# Reading a nanobody's interface with a plant OTU domain

The starting design is a 116-residue nanobody (VHH) that has no well-defined position on its target, the OTU domain of OVARIAN TUMOR DOMAIN-containing deubiquitinating enzyme 4 from Arabidopsis thaliana. All structures here are computed rather than measured, so every effect on binding is a prediction too.

Target sequence: YSIIGIPGDGRCLFRSVAHGFCLRSGKLAPGEKMQRELADELRTRVADEFIQRRQETEWFVEGDFDTYVRQIRDPHVWGGEPELFMASHVLQMPITVYMKDDKAGGLISIAEYGQEYGKDDPIRVLYHGFGHYDALLLH

Starting nanobody: QLQLVESGGGLVQAGGSMRLSCAASGSVTFMSGGWHRQAPGKQRELVAAIKDERTTYDDSVKGRFTISRDNTKNTVYLQMNSLKVEDTAVYYCARVSTEGDWLVYWGQGTQVTVSS

Residues are numbered sequentially along each chain, without an antibody numbering scheme. Mutations always belong to the binder, and each trial is made on the best design so far and compared with it.

## The CDR1 loop

Trial 1. Binder G33 has no contacts that can be assigned in the starting design. Which way does predicted affinity move with G33S?

Prediction: Probably downward. Adding a small hydroxyl-bearing side chain leaves the binder's placement uncertain, and glycine stays.

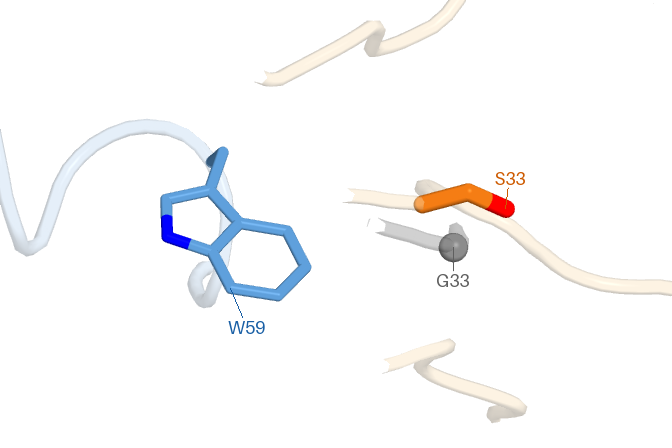
G33S near target W59, with the old residue in gray, the new one in orange and the target's residues in blue. Only one of the repeated predictions is pictured each time, with dashes for its possible hydrogen bonds; the text counts only contacts that most of the models share.

Trial 2. Binder M31, like G33, has no established partners. If M31F and G33S were the only differences, would modeled binding remain the same?

Prediction: No, it would decrease. The complex remains poorly defined, and the loss cannot be assigned to either mutation alone.

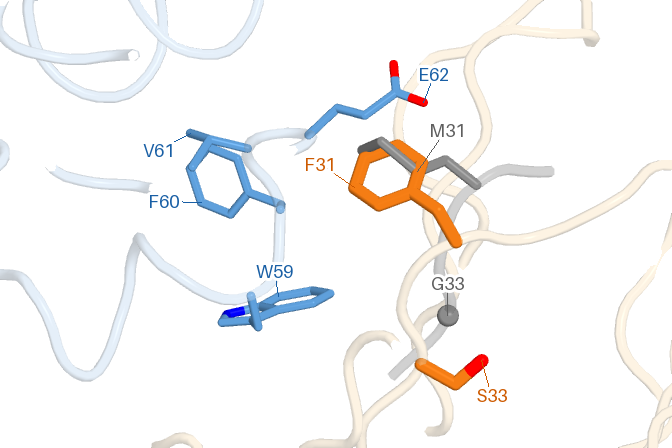
M31F and G33S beside target W59, F60, V61 and E62.

Trial 3. M31W replaces the same flexible methionine, its contacts still unknown, with a large, rigid ring system. Is it positive, negative or null for predicted affinity?

Prediction: Negative, most likely. No reliable arrangement emerges. Aromatic bulk may suit this position poorly, but there are no contacts to confirm it.

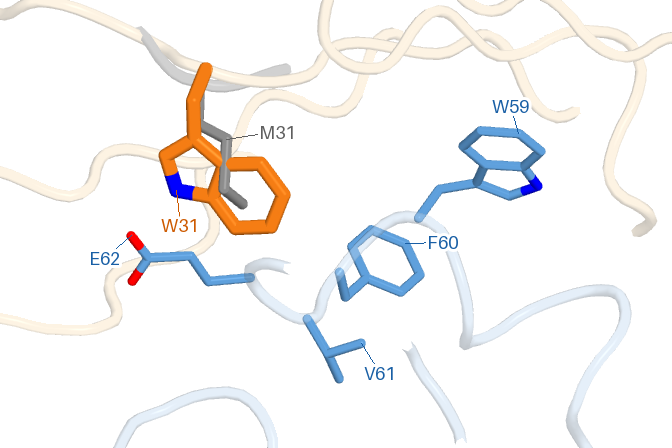
M31W with target W59, F60, V61 and E62.

## CDR3 and CDR2

Trial 4. D101E keeps a negative charge in CDR3 and lengthens the side chain by one carbon. The aspartate's partners are unresolved. In which direction does predicted affinity move?

Prediction: Downward. The binder is still not reliably placed, so the cost of this conservative change has no structural explanation.

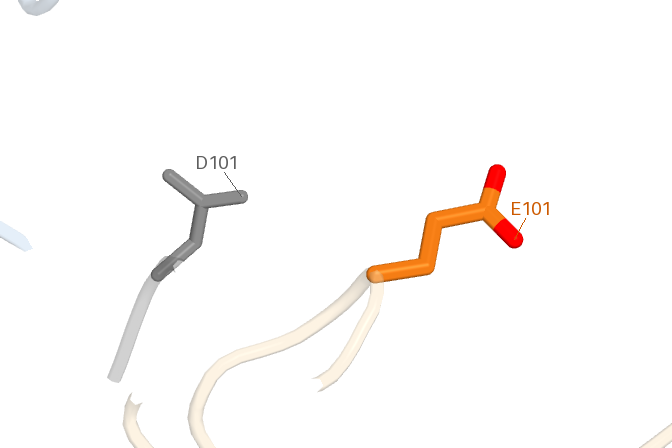
D101E, with the old binder laid onto the new pose and no target residue close enough to draw.

Trial 5. Binder Y57, in CDR2, also lacks assignable contacts. With Y57H as the only difference, would modeled binding remain the same?

Prediction: Yes, roughly. The smaller ring does nothing to settle the complex, and the starting design remains the best so far.

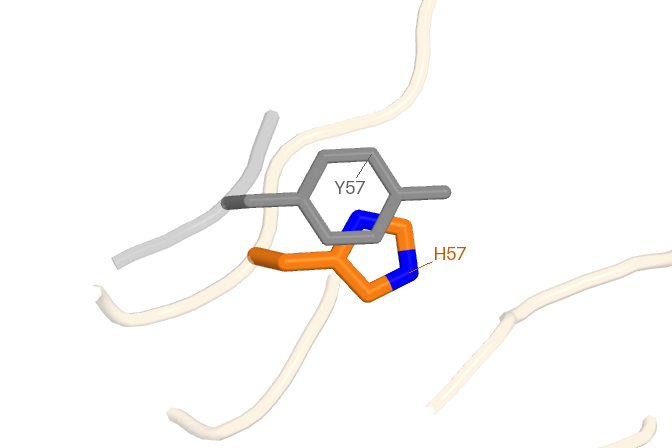
Y57H, with no target residue near enough to be shown.

Trial 6. L103R exchanges a hydrophobic CDR3 side chain, whose partners are unknown, for a positively charged one. Does it rate as positive, negative or null for predicted affinity?

Prediction: Positive, most likely, and L103R is carried forward. The binder now takes a defined position, although its R103 makes no consistent contact with the target. Attraction to the nearby acidic target E81 is a possible reason, but the contacts do not establish it.

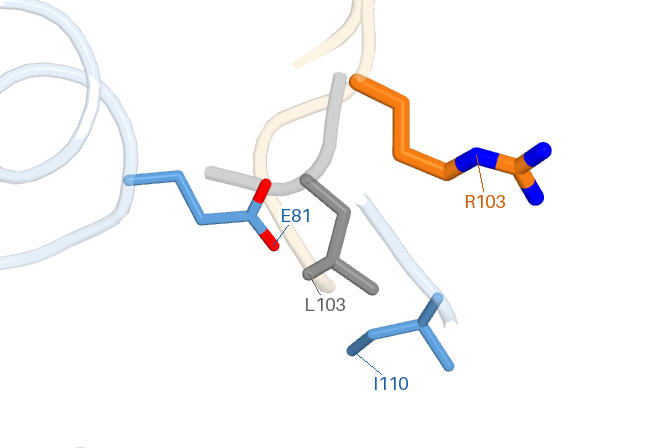
L103R with target E81 and I110.

## Around target W59

Trial 7. In the best design so far, binder G33 just grazes target W59, a tryptophan in a helix. Which way does predicted affinity move with G33L?

Prediction: Sharply downward. The binder loses its defined position. The likely reason is crowding, since leucine needs far more room than glycine and could keep CDR1 from settling against the tryptophan.

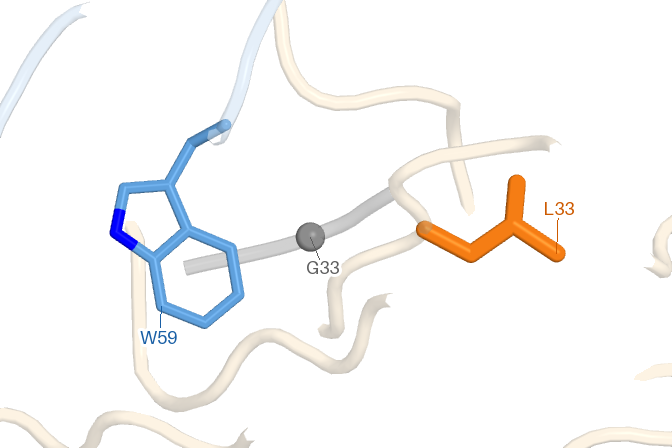
G33L next to target W59.

## CDR3 between target F60 and Y127

Trial 8. Binder D101 lies against target Y127, a strand residue, and forms a hydrogen bond with it. If D101F were the only change, would modeled binding hold steady?

Prediction: No, it would decrease. The phenylalanine rests instead against target W78, G79, G80 and G131. The backbone of binder G100 picks up a hydrogen bond to target Y127, and binder Q1 meets target I108, but binder W102 loses its packing against target F60. The new contacts apparently fail to repay those given up.

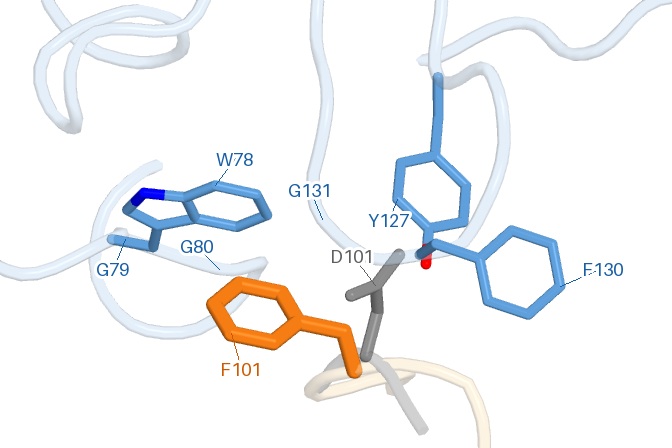
D101F, with the old binder laid onto the new pose, among target W78, G79, G80, Y127, F130 and G131.

Trial 9. Binder W102 nestles among target F60, E81, P82 and Y113 and hydrogen-bonds to the backbone of that F60. Is W102F positive, negative or null for predicted affinity?

Prediction: Negative, most likely. Binder F102 makes only a backbone-to-backbone hydrogen bond with target E81, and binder D101 now bonds to target Y127 through its backbone instead. Binder Q43 and R103 gain contact with target E116 and E81, respectively. Phenylalanine is smaller than tryptophan and lacks its ring NH, and in this setting the lost packing and hydrogen bond seem to go uncompensated.

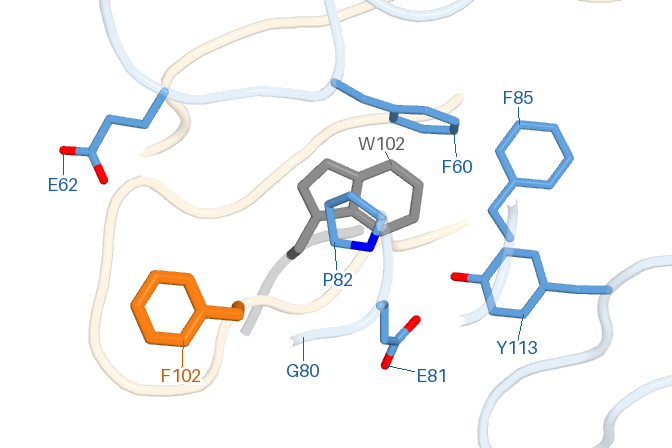
W102F amid target residues including F60, E81, P82 and Y113.

## CDR1 against target F60, V61 and E62

Trial 10. Binder M31 lies across target F60, V61 and E62, where a helix gives way to a loop. Where does predicted affinity go with M31K?

Prediction: Far downward. The complex no longer has a dependable arrangement. Although target E62 offers an opposite charge, placing lysine against the hydrophobic target F60 and V61 probably costs too much, because a charged group resists losing its surrounding water.

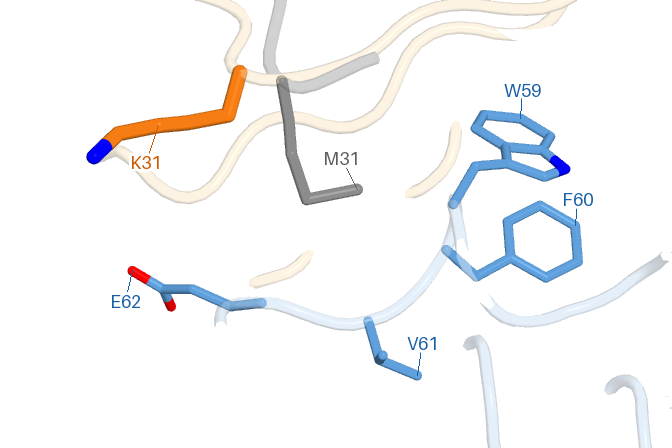
M31K alongside target W59, F60, V61 and E62.

## CDR3 near target P82

Trial 11. Binder D101 hydrogen-bonds to target Y127, while binder W102 contacts target F60, E81, P82 and Y113. If D101M and W102I were made together, would modeled binding remain the same?

Prediction: Yes, about the same, and the pair is not kept. Binder M101 settles against target W78, G80 and G131, and binder I102 against target P82. Binder Q43, L46 and R103 gain contact with target E116, Q55 and E81, respectively. The new packing may offset the lost hydrogen bonds, though neither mutation is tested alone.

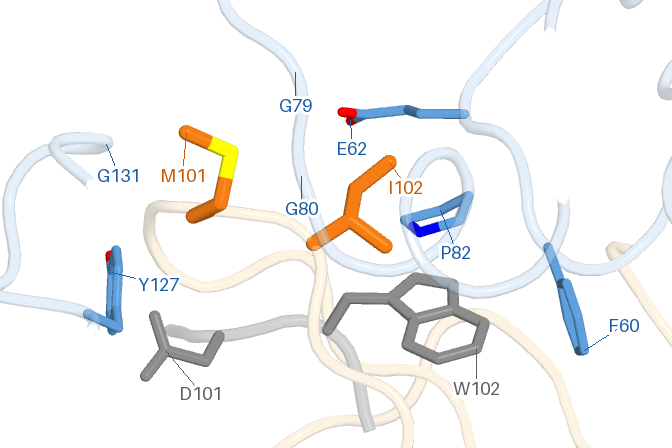
D101M and W102I with target residues including F60, G80, P82, Y127 and G131.

## CDR1 and CDR2 along the helix of target E58 and W59

Trial 12. Binder G33 brushes target W59. Binder R54 forms a salt bridge with target E58 but also sits near a like charge, the target's own R54. Are G33A and R54K together positive, negative or null for predicted affinity?

Prediction: Slightly positive, most likely, and both are carried forward. Binder A33 still only brushes target W59, binder K54 keeps the salt bridge without the close approach of like charges, and binder Q43 reaches target E116. Reduced repulsion or a less flexible CDR1 backbone could contribute, but this trial cannot separate them.

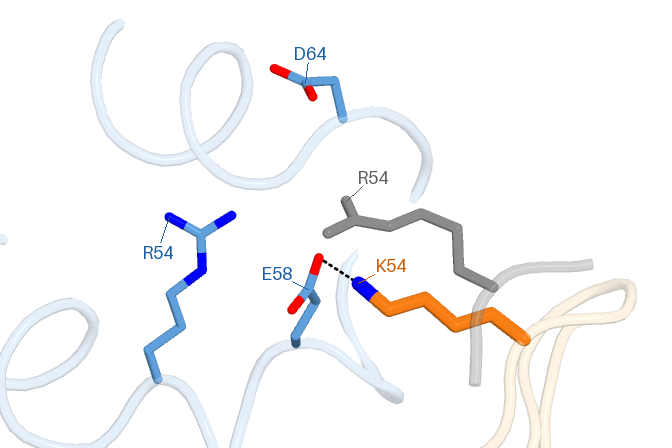
The R54K mutation with the target's R54, E58 and D64.

Trial 13. Binder A33 has only glancing contact with target W59. In which direction does predicted affinity move with A33S?

Prediction: Essentially nowhere, so alanine stays. Serine touches the tryptophan just as lightly. Binder A94 gains contact with target W59, and binder R103 hydrogen-bonds to the backbone of target I110. Meanwhile binder K54 loses its salt bridge, and binder Q43 and L46 part from target E116 and E56. These shifts may cancel out.

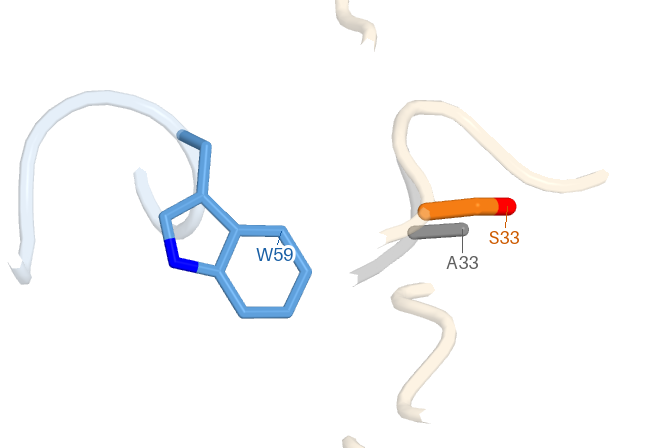
A33S beside target W59.

Trial 14. Binder M31 covers target F60, V61 and E62, while binder S32 leans on target W59 and hydrogen-bonds to its backbone. Would modeled binding be unchanged with M31I and S32I?

Prediction: No, it would fall steeply. The binder's placement becomes uncertain again. Isoleucine branches close to the backbone and has neither methionine's reach nor serine's hydroxyl, so either mutation, or both, could be responsible.

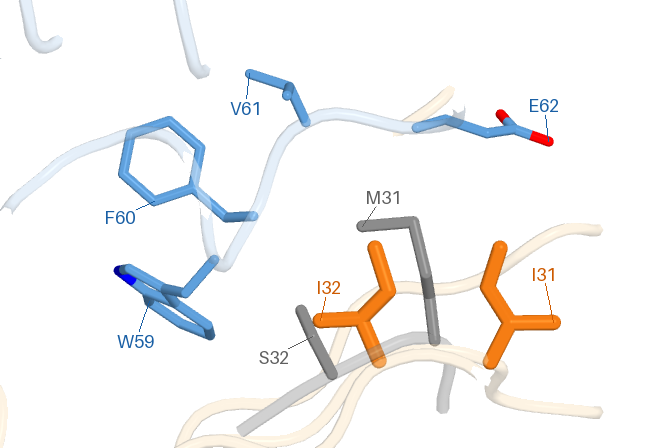
M31I and S32I facing target W59, F60, V61 and E62.

Trial 15. Binder K54 pairs with target E58 in a salt bridge. Does K54R rate as positive, negative or null for predicted affinity?

Prediction: Null, most likely, and lysine stays. Arginine keeps the bridge and again approaches target R54. Binder R103 gains packing and a backbone hydrogen bond with target I110, while binder Q43 and L46 lose touch with target E116 and W59. Either positive residue seems to serve, which weakens reduced repulsion as the explanation for trial 12.

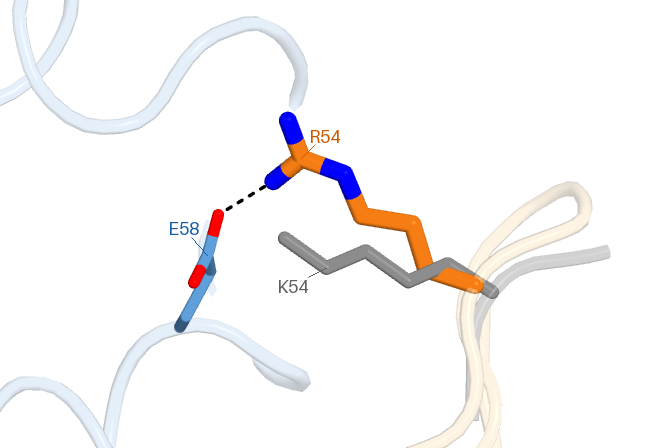
K54R with target E58.

## CDR3 near target E81 and Y113

Trial 16. Binder V104 only skims target E81 and Y113. Which way does predicted affinity move with V104M?

Prediction: Strongly upward, and V104M is kept. Binder M104 lies against target W59 and F60, and binder A94 also meets that tryptophan, while binder Q43 and L46 lose contact with target E116 and E56. The longer, flexible methionine probably covers an aromatic surface that valine cannot reach.

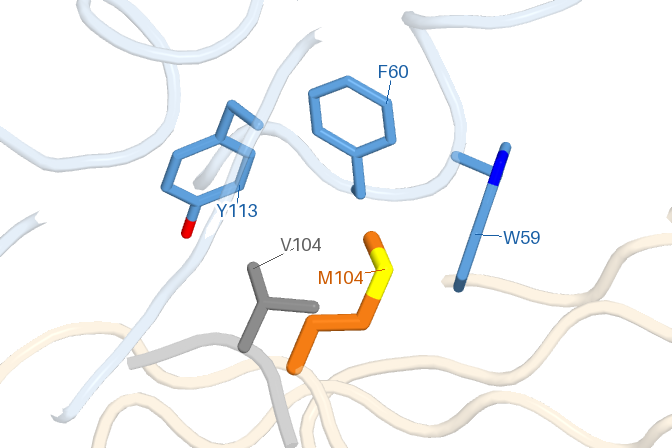
V104M with target W59, F60 and Y113.

## The whole interface

The best design overall is that of trial 16. It carries G33A, R54K, L103R and V104M, has a confidently modeled interface and is predicted to bind far better than the start.

Final nanobody: QLQLVESGGGLVQAGGSMRLSCAASGSVTFMSAGWHRQAPGKQRELVAAIKDEKTTYDDSVKGRFTISRDNTKNTVYLQMNSLKVEDTAVYYCARVSTEGDWRMYWGQGTQVTVSS

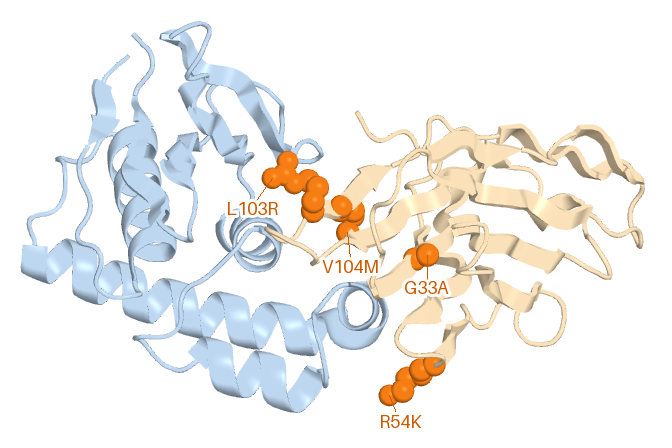
The whole final complex, with the target in pale blue, the binder in pale orange and the side chains that differ from the start as orange spheres.

The predictions favor a binder that surrounds target W59 and F60 with largely hydrophobic side chains. Binder V96 and M104 touch both rings, and binder S32, H36, L46, A49, K51 and A94 gather around the tryptophan. Methionine is strongly preferred to valine at binder position 104. It is also favored at position 31, against target F60, V61 and E62, where tryptophan and lysine fare worse, as do the double mutants containing phenylalanine or isoleucine. Binder position 33 is best kept small.

Polar contacts border this patch. Binder S32 hydrogen-bonds to the backbone of target W59, and binder K51 to that of target E58, V61 and G63. Lysine or arginine suits binder position 54, opposite target E58, and arginine is favored over leucine at 103, where it forms a salt bridge with target E81 in the final model. Binder D101 holds target Y127, and binder W102 spans target F60, E81 and P82. Each single replacement tried at these two positions lowers predicted binding, although methionine and isoleucine together do about as well.

Above all, the predictions advise against a bulky leucine at binder position 33, a positive charge at 31, and paired isoleucines at 31 and 32.